A nanobody against a heparinase II/III-like C-terminal domain

A tryptophan on one of the target's strands lay amid the site studied here, on a heparinase II/III-like C-terminal domain-containing protein from Caulobacteraceae. All structures and effects on binding came from computational prediction, and none was measured.

Target sequence: MAIRFHLAPNVRATIARDQRSVLIQGPTTPAWWLRNDAAEVAIEHSVHYEDGLPRQTSQVVLRARAPAGAGARIRWKLAQVPPQA

Starting nanobody: QVQLVESGGGLVQAGGSLRLSCAASGRTSSIYAMGWFRQAPGKEREFVAAIEWSDGSTYYADSVKGRFTISRDNAKNTVYLQMNSLKPEDTAVYYCAALVLSRRGLEFHISYYWGQGTQVTVSS

Here is the predicted structure of the unmutated complex.
């Protein structure tokens, strides 16, 4: 099971040193943490359509350890990074 | 997909108050958070305040804590910035912003939207 977060072209993602938390940054501050309990976190290619035109971008992919079966779950939350902290 | 319209700016004397409004329209069910930023002439746009749509958690820049209050009206898809004890240093164009998180199955899209800005001028 995978959950995919496709980013608009003006949004960037960076995987933190813990290989789990993902920093999501818009064009200006503040940033957001994508907190999660996924087994694997990756940044992959994506395409965003704007006015019918494709633009290259990225997606954050959260993968569960178990490949299939009932009850496989990933929890996540976007939490704002405190400004000026 | 989401349009933001600010209102409530104007000219006010130091120590006065103003209330800014930002009305969201379009696909508003996907709004995750809304907030306010400001930009004074010759300076970079800076964060002022934000509110998370789901639980109402609020965040403030240190320079406005205790003076500004962000709030929302769920029924109107509107966020407010109550600005009290205004100082000349608060003079800026104030922009509304929205973080939008839309869902289709196990695929989400993260986007930011900005309003046009409203001028706040605080005279001494």
């Amino acid at each position: 099971m995978a959950i995919r977060f496709h980013l608009a072209p003006n949004v960037r993602a960076t995987i933190a040193r813990d290989q789990r938390s993902v920093l999501i940054q818009g064009p200006t501050t503040p940033a957001w943490w994508l907190r999660n309990d996924a087994a694997e976190v990756a940044i992959e290619h994506s395409v965003h359509y704007e006015d019918g035109l494709p633009r290259q971008t990225s997606q954050v992919v959260l993968r569960a350890r178990a490949p299939a079966g009932a009850g496989a779950r990933i929890r996540w939350k976007l939490a704002q990074v405190p400004p000026q902290a | 997909q989401v349009q933001l319209v600010e209102s409530g700016g104007g000219l006010v004397q130091a120590g006065g108050s103003l209330r800014l409004s930002c009305a969201a329209s379009g696909r508003t069910s996907s709004i995750y958070a809304m907030g306010w930023f400001r930009q004074a002439p010759g300076k970079e746009r800076e964060f002022v305040a934000a509110i998370e749509w789901s639980d109402g958690s609020t965040y403030y820049a240190d320079s406005v804590k205790g003076r500004f209050t962000i709030s929302r009206d769920n029924a109107k898809n509107t966020v407010y910035l109550q600005m009290n004890s205004l100082k000349p240093e608060d003079t800026a164009v104030y922009y509304c912003a929205a973080l939008v998180l839309s869902r289709r199955g196990l695929e989400f899209h993260i986007s930011y939207y900005w309003g046009q800005g409203t001028q706040v001028t605080v005279s001494s």

Residues were numbered sequentially along each chain, without an antibody numbering scheme. Initially, binder Y32, A33, E52 and L99 surrounded that tryptophan, target W32, while CDR3 residues 106–110 ran alongside target residues 4–8, joined by backbone hydrogen bonds. Each step edited the working design, the best so far, and was compared with it.

Step 1. A50→L/D55→G yielded a binder predicted to grip the target about as firmly as the working design. In CDR2, A50 had only grazed target Q80, whereas leucine reached target W32 and Q80. Glycine gave up D55's marginal contact with target K77. The changes may have been minor or offsetting, and neither was kept.

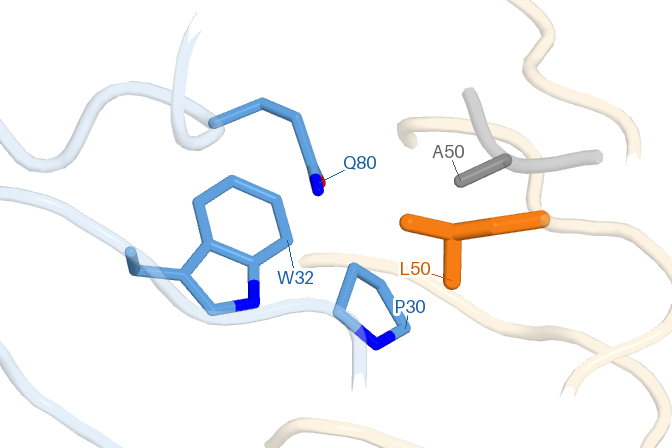
A50→L near target P30, W32 and Q80, with the old side chain gray, the new one orange and target residues blue. Dashes in these pictures mark polar contacts in a single prediction; only those that persist from model to model count as bonds in the text.

Step 2. In this binder, L99→A/L106→F sharply reduced predicted binding and was discarded. Within CDR3, L99 had rested on target W32, and L106 had touched target I3 while pairing with the R4 backbone. The variant could not be placed reliably. Alanine may have left the tryptophan uncovered, or phenylalanine may have disturbed the pairing.

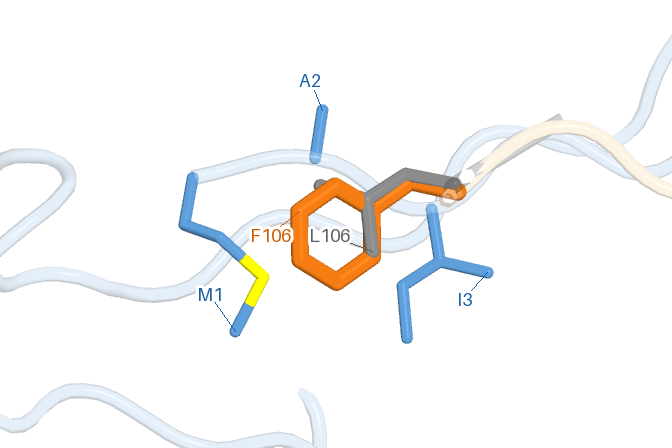
L106→F near target M1, A2 and I3.

Step 3. When L101→W/F108→W was applied, computed binding fell steeply, and the pair was dropped. These CDR3 residues had shared the hydrophobic surface of target F5 and W76, with F108 also touching target I3 and bonding to the R4 and H6 backbone. No dependable complex emerged, perhaps because two indole rings overfilled that space.

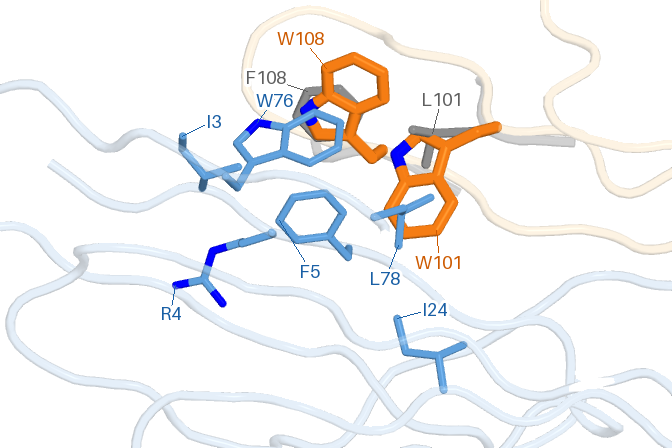
F108→W and L101→W near target I3, F5, W76 and L78.

Step 4. The A33→P/L101→F variant was predicted to bind less avidly than the working design and was set aside. Proline in CDR1 retained alanine's contact with target W32, and F101 added target L78 to F5 and W76. However, binder Y32 lost its contacts with target W32 and L78, including a hydrogen bond. Either the rigid proline or the larger ring could have displaced it.

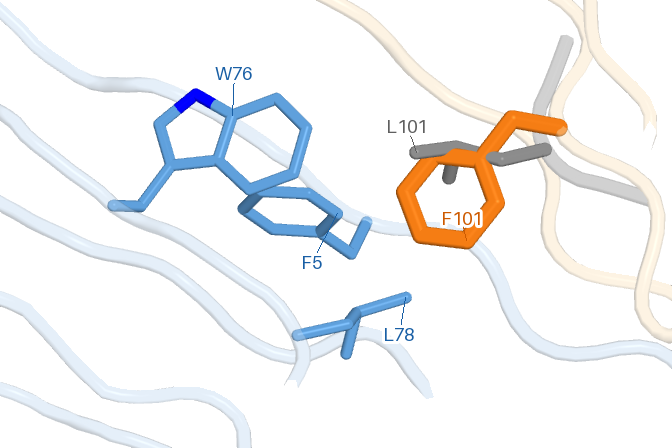
L101→F near target F5, W76 and L78.

Step 5. H109→L/Y112→F yielded a binder expected to grip more firmly, and it became the working design. In CDR3, H109 had touched only target H6, while leucine also reached target L7 and H48. Y112 had touched target G26 and hydrogen-bonded to W32; phenylalanine lost that bond but nestled among target V11, I24, G26 and W32. Broader nonpolar contact at either position plausibly explained the gain.

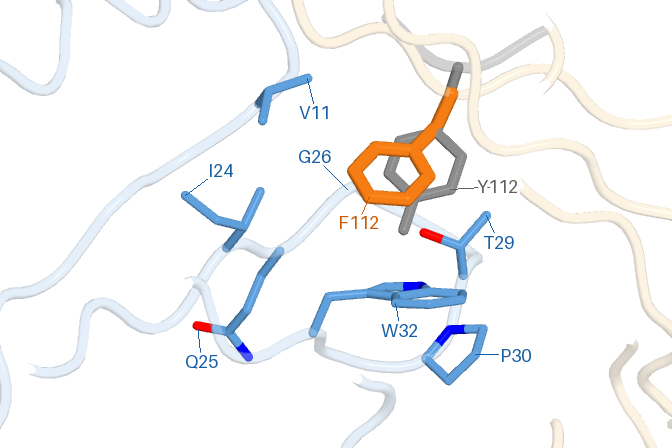
Y112→F near target V11, I24, G26 and W32.

Step 6. F108→D/F112→L greatly weakened modelled binding and was not retained. Both rings had occupied largely nonpolar sites, F108 at target I3, F5 and W76, and F112 around target V11, I24 and W32. The variant had no trustworthy placement. Burying a carboxylate is costly, which made aspartate a plausible cause, although leucine may have contributed.

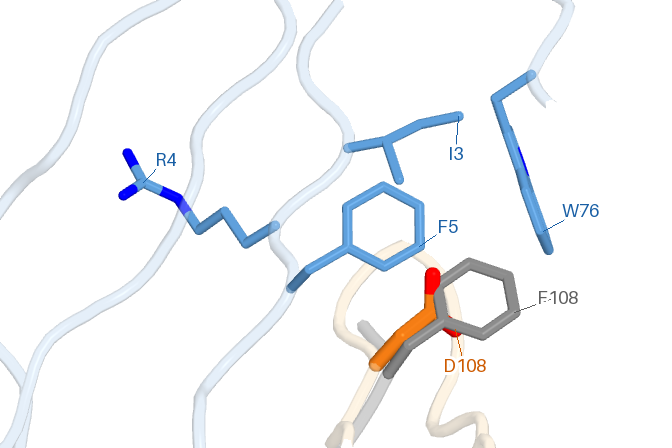
F108→D near target I3, R4, F5 and W76.

Step 7. With A50→H/F112→L applied, predicted binding went down, and the working design stood. H50 gained contact with target W32 and a hydrogen bond to Q80. L112 left the ring's former site, instead touching target T29 and making a backbone hydrogen bond with N10; binder W114 also reached target T29. These additions apparently did not repay the lost aromatic packing.

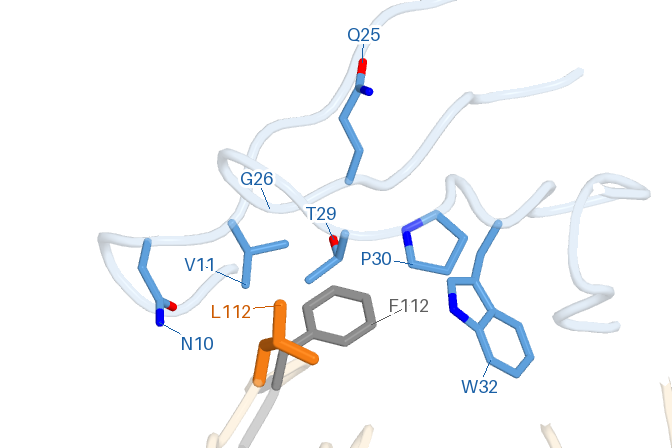
F112→L near target N10, V11, T29 and W32.

Step 8. The F108→E/I110→L variant was expected to bind far less avidly and was rejected. I110 had lain against target F5, L7 and I24 and paired with the H6 and A8 backbone. No reliable arrangement was found. Glutamate again brought charge to F108's hydrophobic site, and leucine, lacking isoleucine's β-branch, may have suited the strand less well.

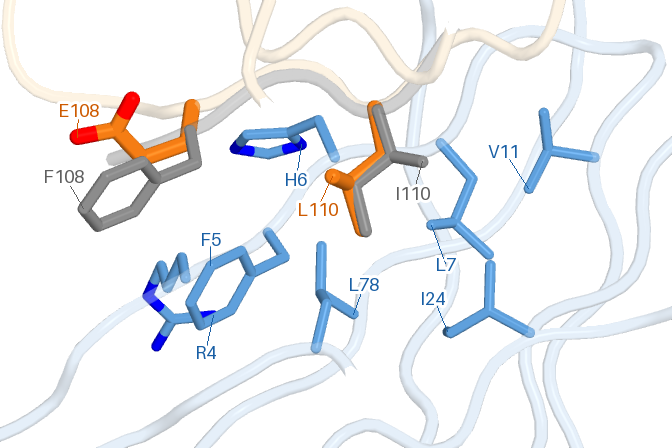
I110→L and F108→E near target F5, H6, L7 and I24.

Step 9. Y32→G/F112→Y yielded a binder with a much weaker predicted grip, so it was discarded. Glycine removed the CDR1 tyrosine's contacts with target W32 and L78 and its hydrogen bond to the L78 backbone. Y112 abandoned phenylalanine's site for target P27. Binder E52 gained a hydrogen bond to the target Q80 backbone, seemingly too little to replace two aromatic anchors.

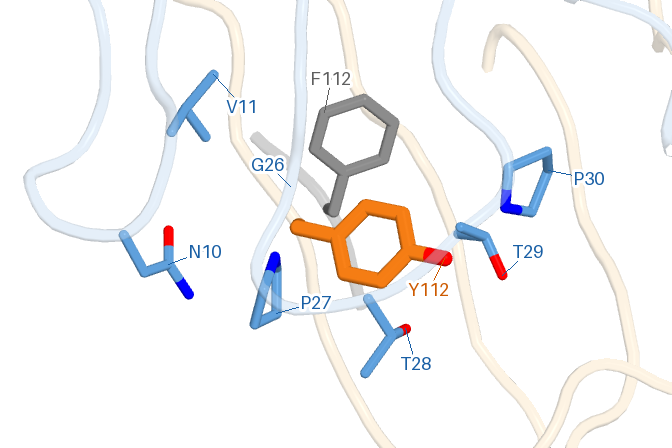
F112→Y near target V11, G26, P27 and T29.

Step 10. L106→F/L109→Q reduced computed binding and was not kept. F106 lost leucine's contacts with target M1 and I3 and the backbone bond to R4, suggesting that this end of the paired strand had loosened. The polar Q109 retained target H6 but not L7 or H48, and binder F112 lost target I24.

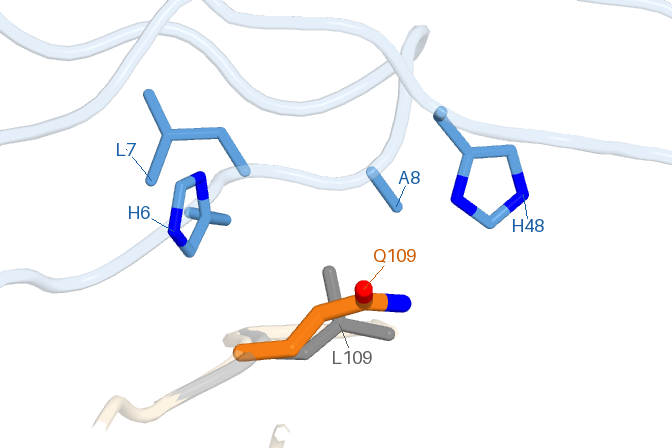
L109→Q near target H6, L7 and H48.

Step 11. When Y32→M/E107→Y was applied, expected binding dropped sharply, leaving the working design unchanged. E107 in CDR3 had lain against target R4 and H6, hydrogen-bonding to the latter. The complex could not be modelled with confidence. Methionine lacked Y32's ring and hydroxyl, and Y107 removed a negative charge beside an arginine, so either could have mattered.

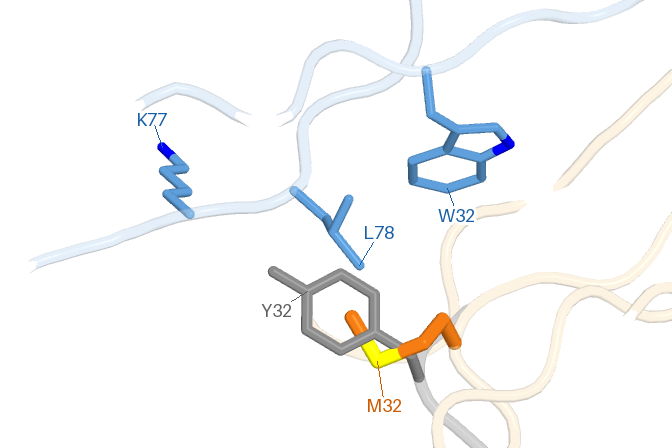
Y32→M near target W32, K77 and L78.

Step 12. The E52→F/S111→W variant was predicted to bind much less avidly and was dropped. In CDR2, F52 traded a salt bridge with target K77 for contacts with target W32, L78 and A79. In CDR3, S111 had brushed target A8 and V11, but tryptophan found no steady partner. Binder Y32 shifted from target W32 to W76, and other contacts rearranged, suggesting that the added bulk unsettled the interface.

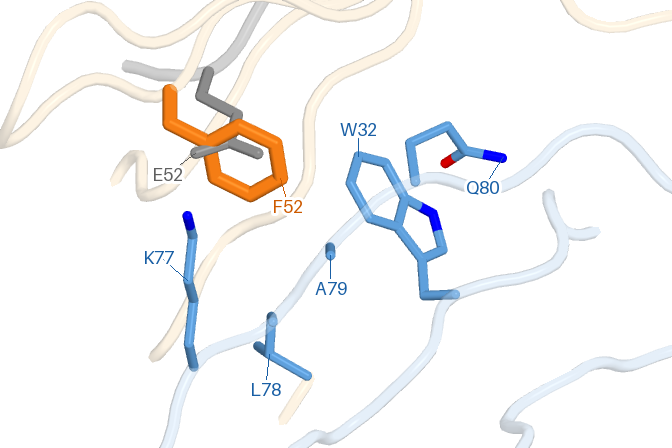
E52→F near target W32, K77, L78 and A79.

Step 13. L101→W/L109→S yielded a binder expected to grip far less firmly, and it was rejected. L101 had touched target F5, W76 and L78, and L109 target H6, L7 and H48. As with the earlier W101 variant, no credible complex resulted. Crowding by tryptophan was a plausible cause, though serine also removed nonpolar surface.

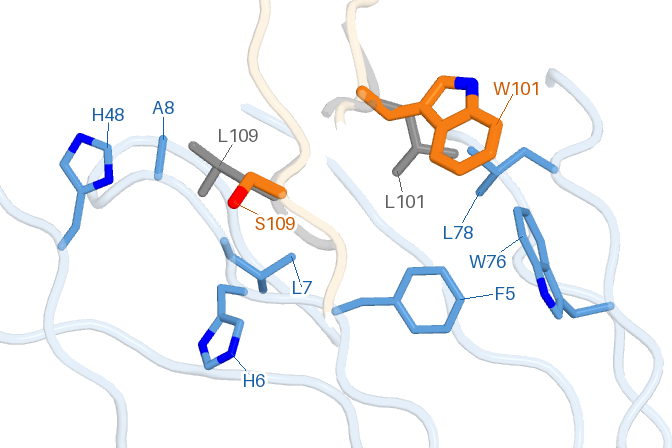
L101→W and L109→S near target F5, H6, H48 and W76.

Step 14. Y32→L/E107→Q markedly reduced predicted binding and was set aside. L32 still touched target L78 but lost the hydrogen bond and the contact with target W32. Q107 kept its bond to target H6 but left R4. Binder F112 also lost target V11 and I24, and binder F47 lost target Q80. Even these mild substitutions seemed to omit something useful, whether ring, hydroxyl or charge.

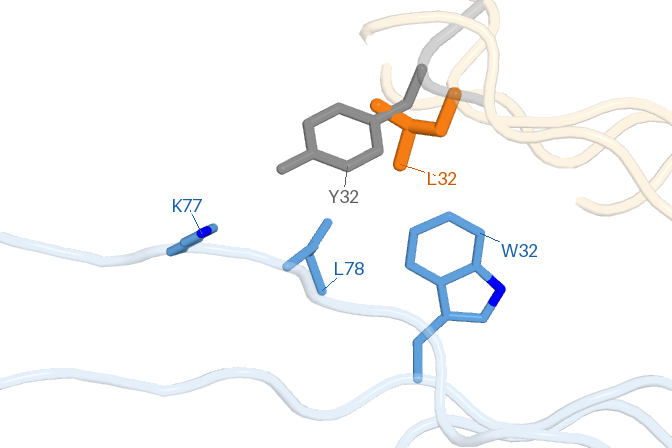
Y32→L near target W32, K77 and L78.

Step 15. With F108→I/I110→W applied, modelled binding fell steeply, and neither edit was kept. I108 preserved phenylalanine's partners and backbone bonds. W110 reached target W32 and L78 but lost F5 and the backbone bond to A8. Binder L101, L109 and F112 each shed a contact, as though the indole had wedged CDR3 out of position.

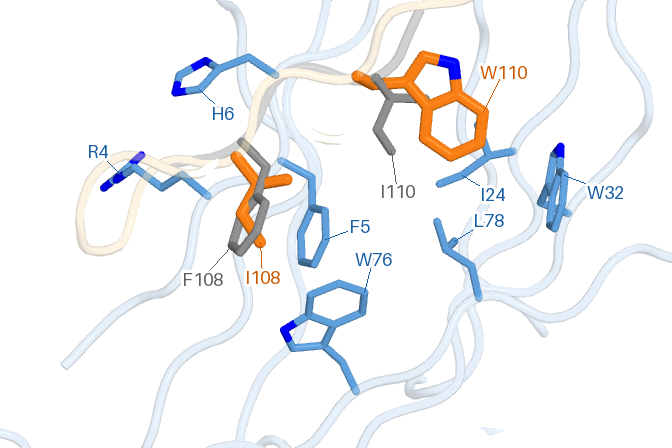
I110→W and F108→I near target F5, I24, W32 and W76.

Step 16. The A97→N/L109→F variant was predicted to bind more avidly and became the working design. At the base of CDR3, A97 had made no steady contact, whereas asparagine reached target P30. F109 touched only target H6, and binder F112 lost target I24. The new P30 contact or an aromatic ring against histidine may have helped, but the contacts did not clearly explain the gain.

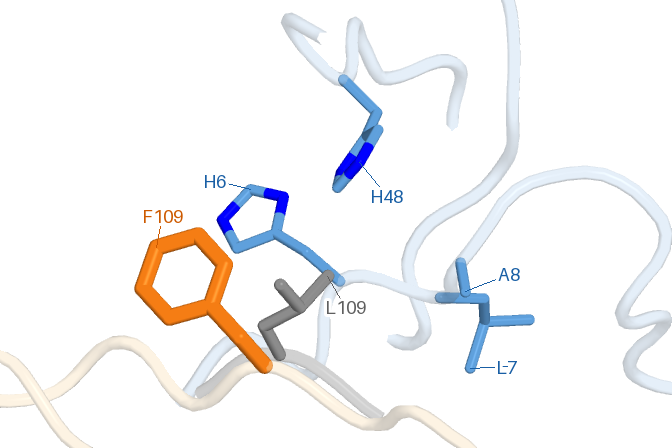
L109→F near target H6, L7, A8 and H48.

Step 17. Y59→G/F112→Y yielded a binder with a weaker expected grip and was not adopted. Glycine removed the CDR2 contact with target Q80. Y112 kept target V11 and W32 but exchanged T29 for G26 and P27. The missing ring at 59 or the added hydroxyl at 112 could each have been responsible.

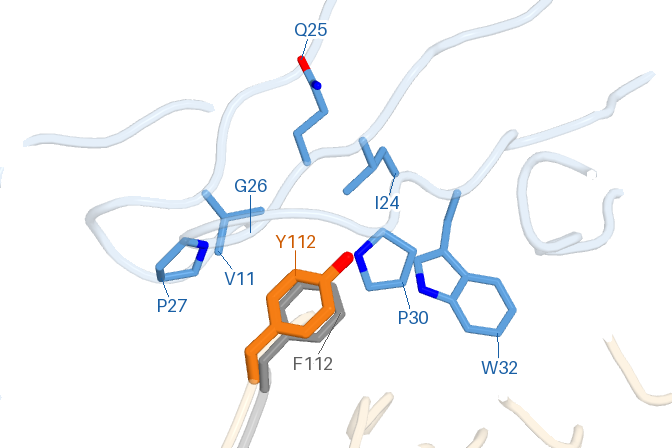
F112→Y near target V11, G26, P27 and W32.

The best design overall came from step 16 and carried A97→N/H109→F/Y112→F relative to the start. It was predicted to bind better than the starting nanobody, with moderate confidence in the modelled interface.

Final nanobody: QVQLVESGGGLVQAGGSLRLSCAASGRTSSIYAMGWFRQAPGKEREFVAAIEWSDGSTYYADSVKGRFTISRDNAKNTVYLQMNSLKPEDTAVYYCNALVLSRRGLEFFISFYWGQGTQVTVSS

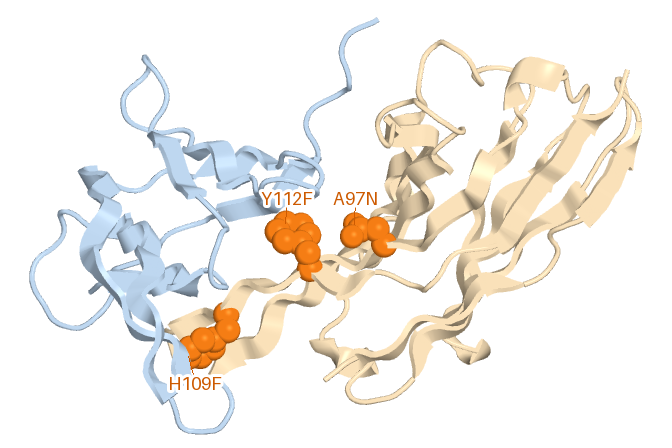
The whole final complex, with the target pale blue, the binder pale orange and side chains differing from the start as orange spheres.

Because edits came in pairs, individual preferences remained inferences. The predictions favored a CDR3 strand paired with the backbone of target R4, H6 and A8, with binder L101, F108 and I110 covering the hydrophobic surface around target F5, L7 and W76. They favored leucine at binder 99 and 106, glutamate at 107 beside target R4 and H6, and leucine or phenylalanine at 109. Around target W32, they favored tyrosine at binder 32, bonded to the target L78 backbone, and phenylalanine at 112, with N97 beside target P30 a possible further aid. They disfavored designs with acidic residues at binder 108, tryptophan at 101, 108, 110 or 111, or the loss of Y32 or E52.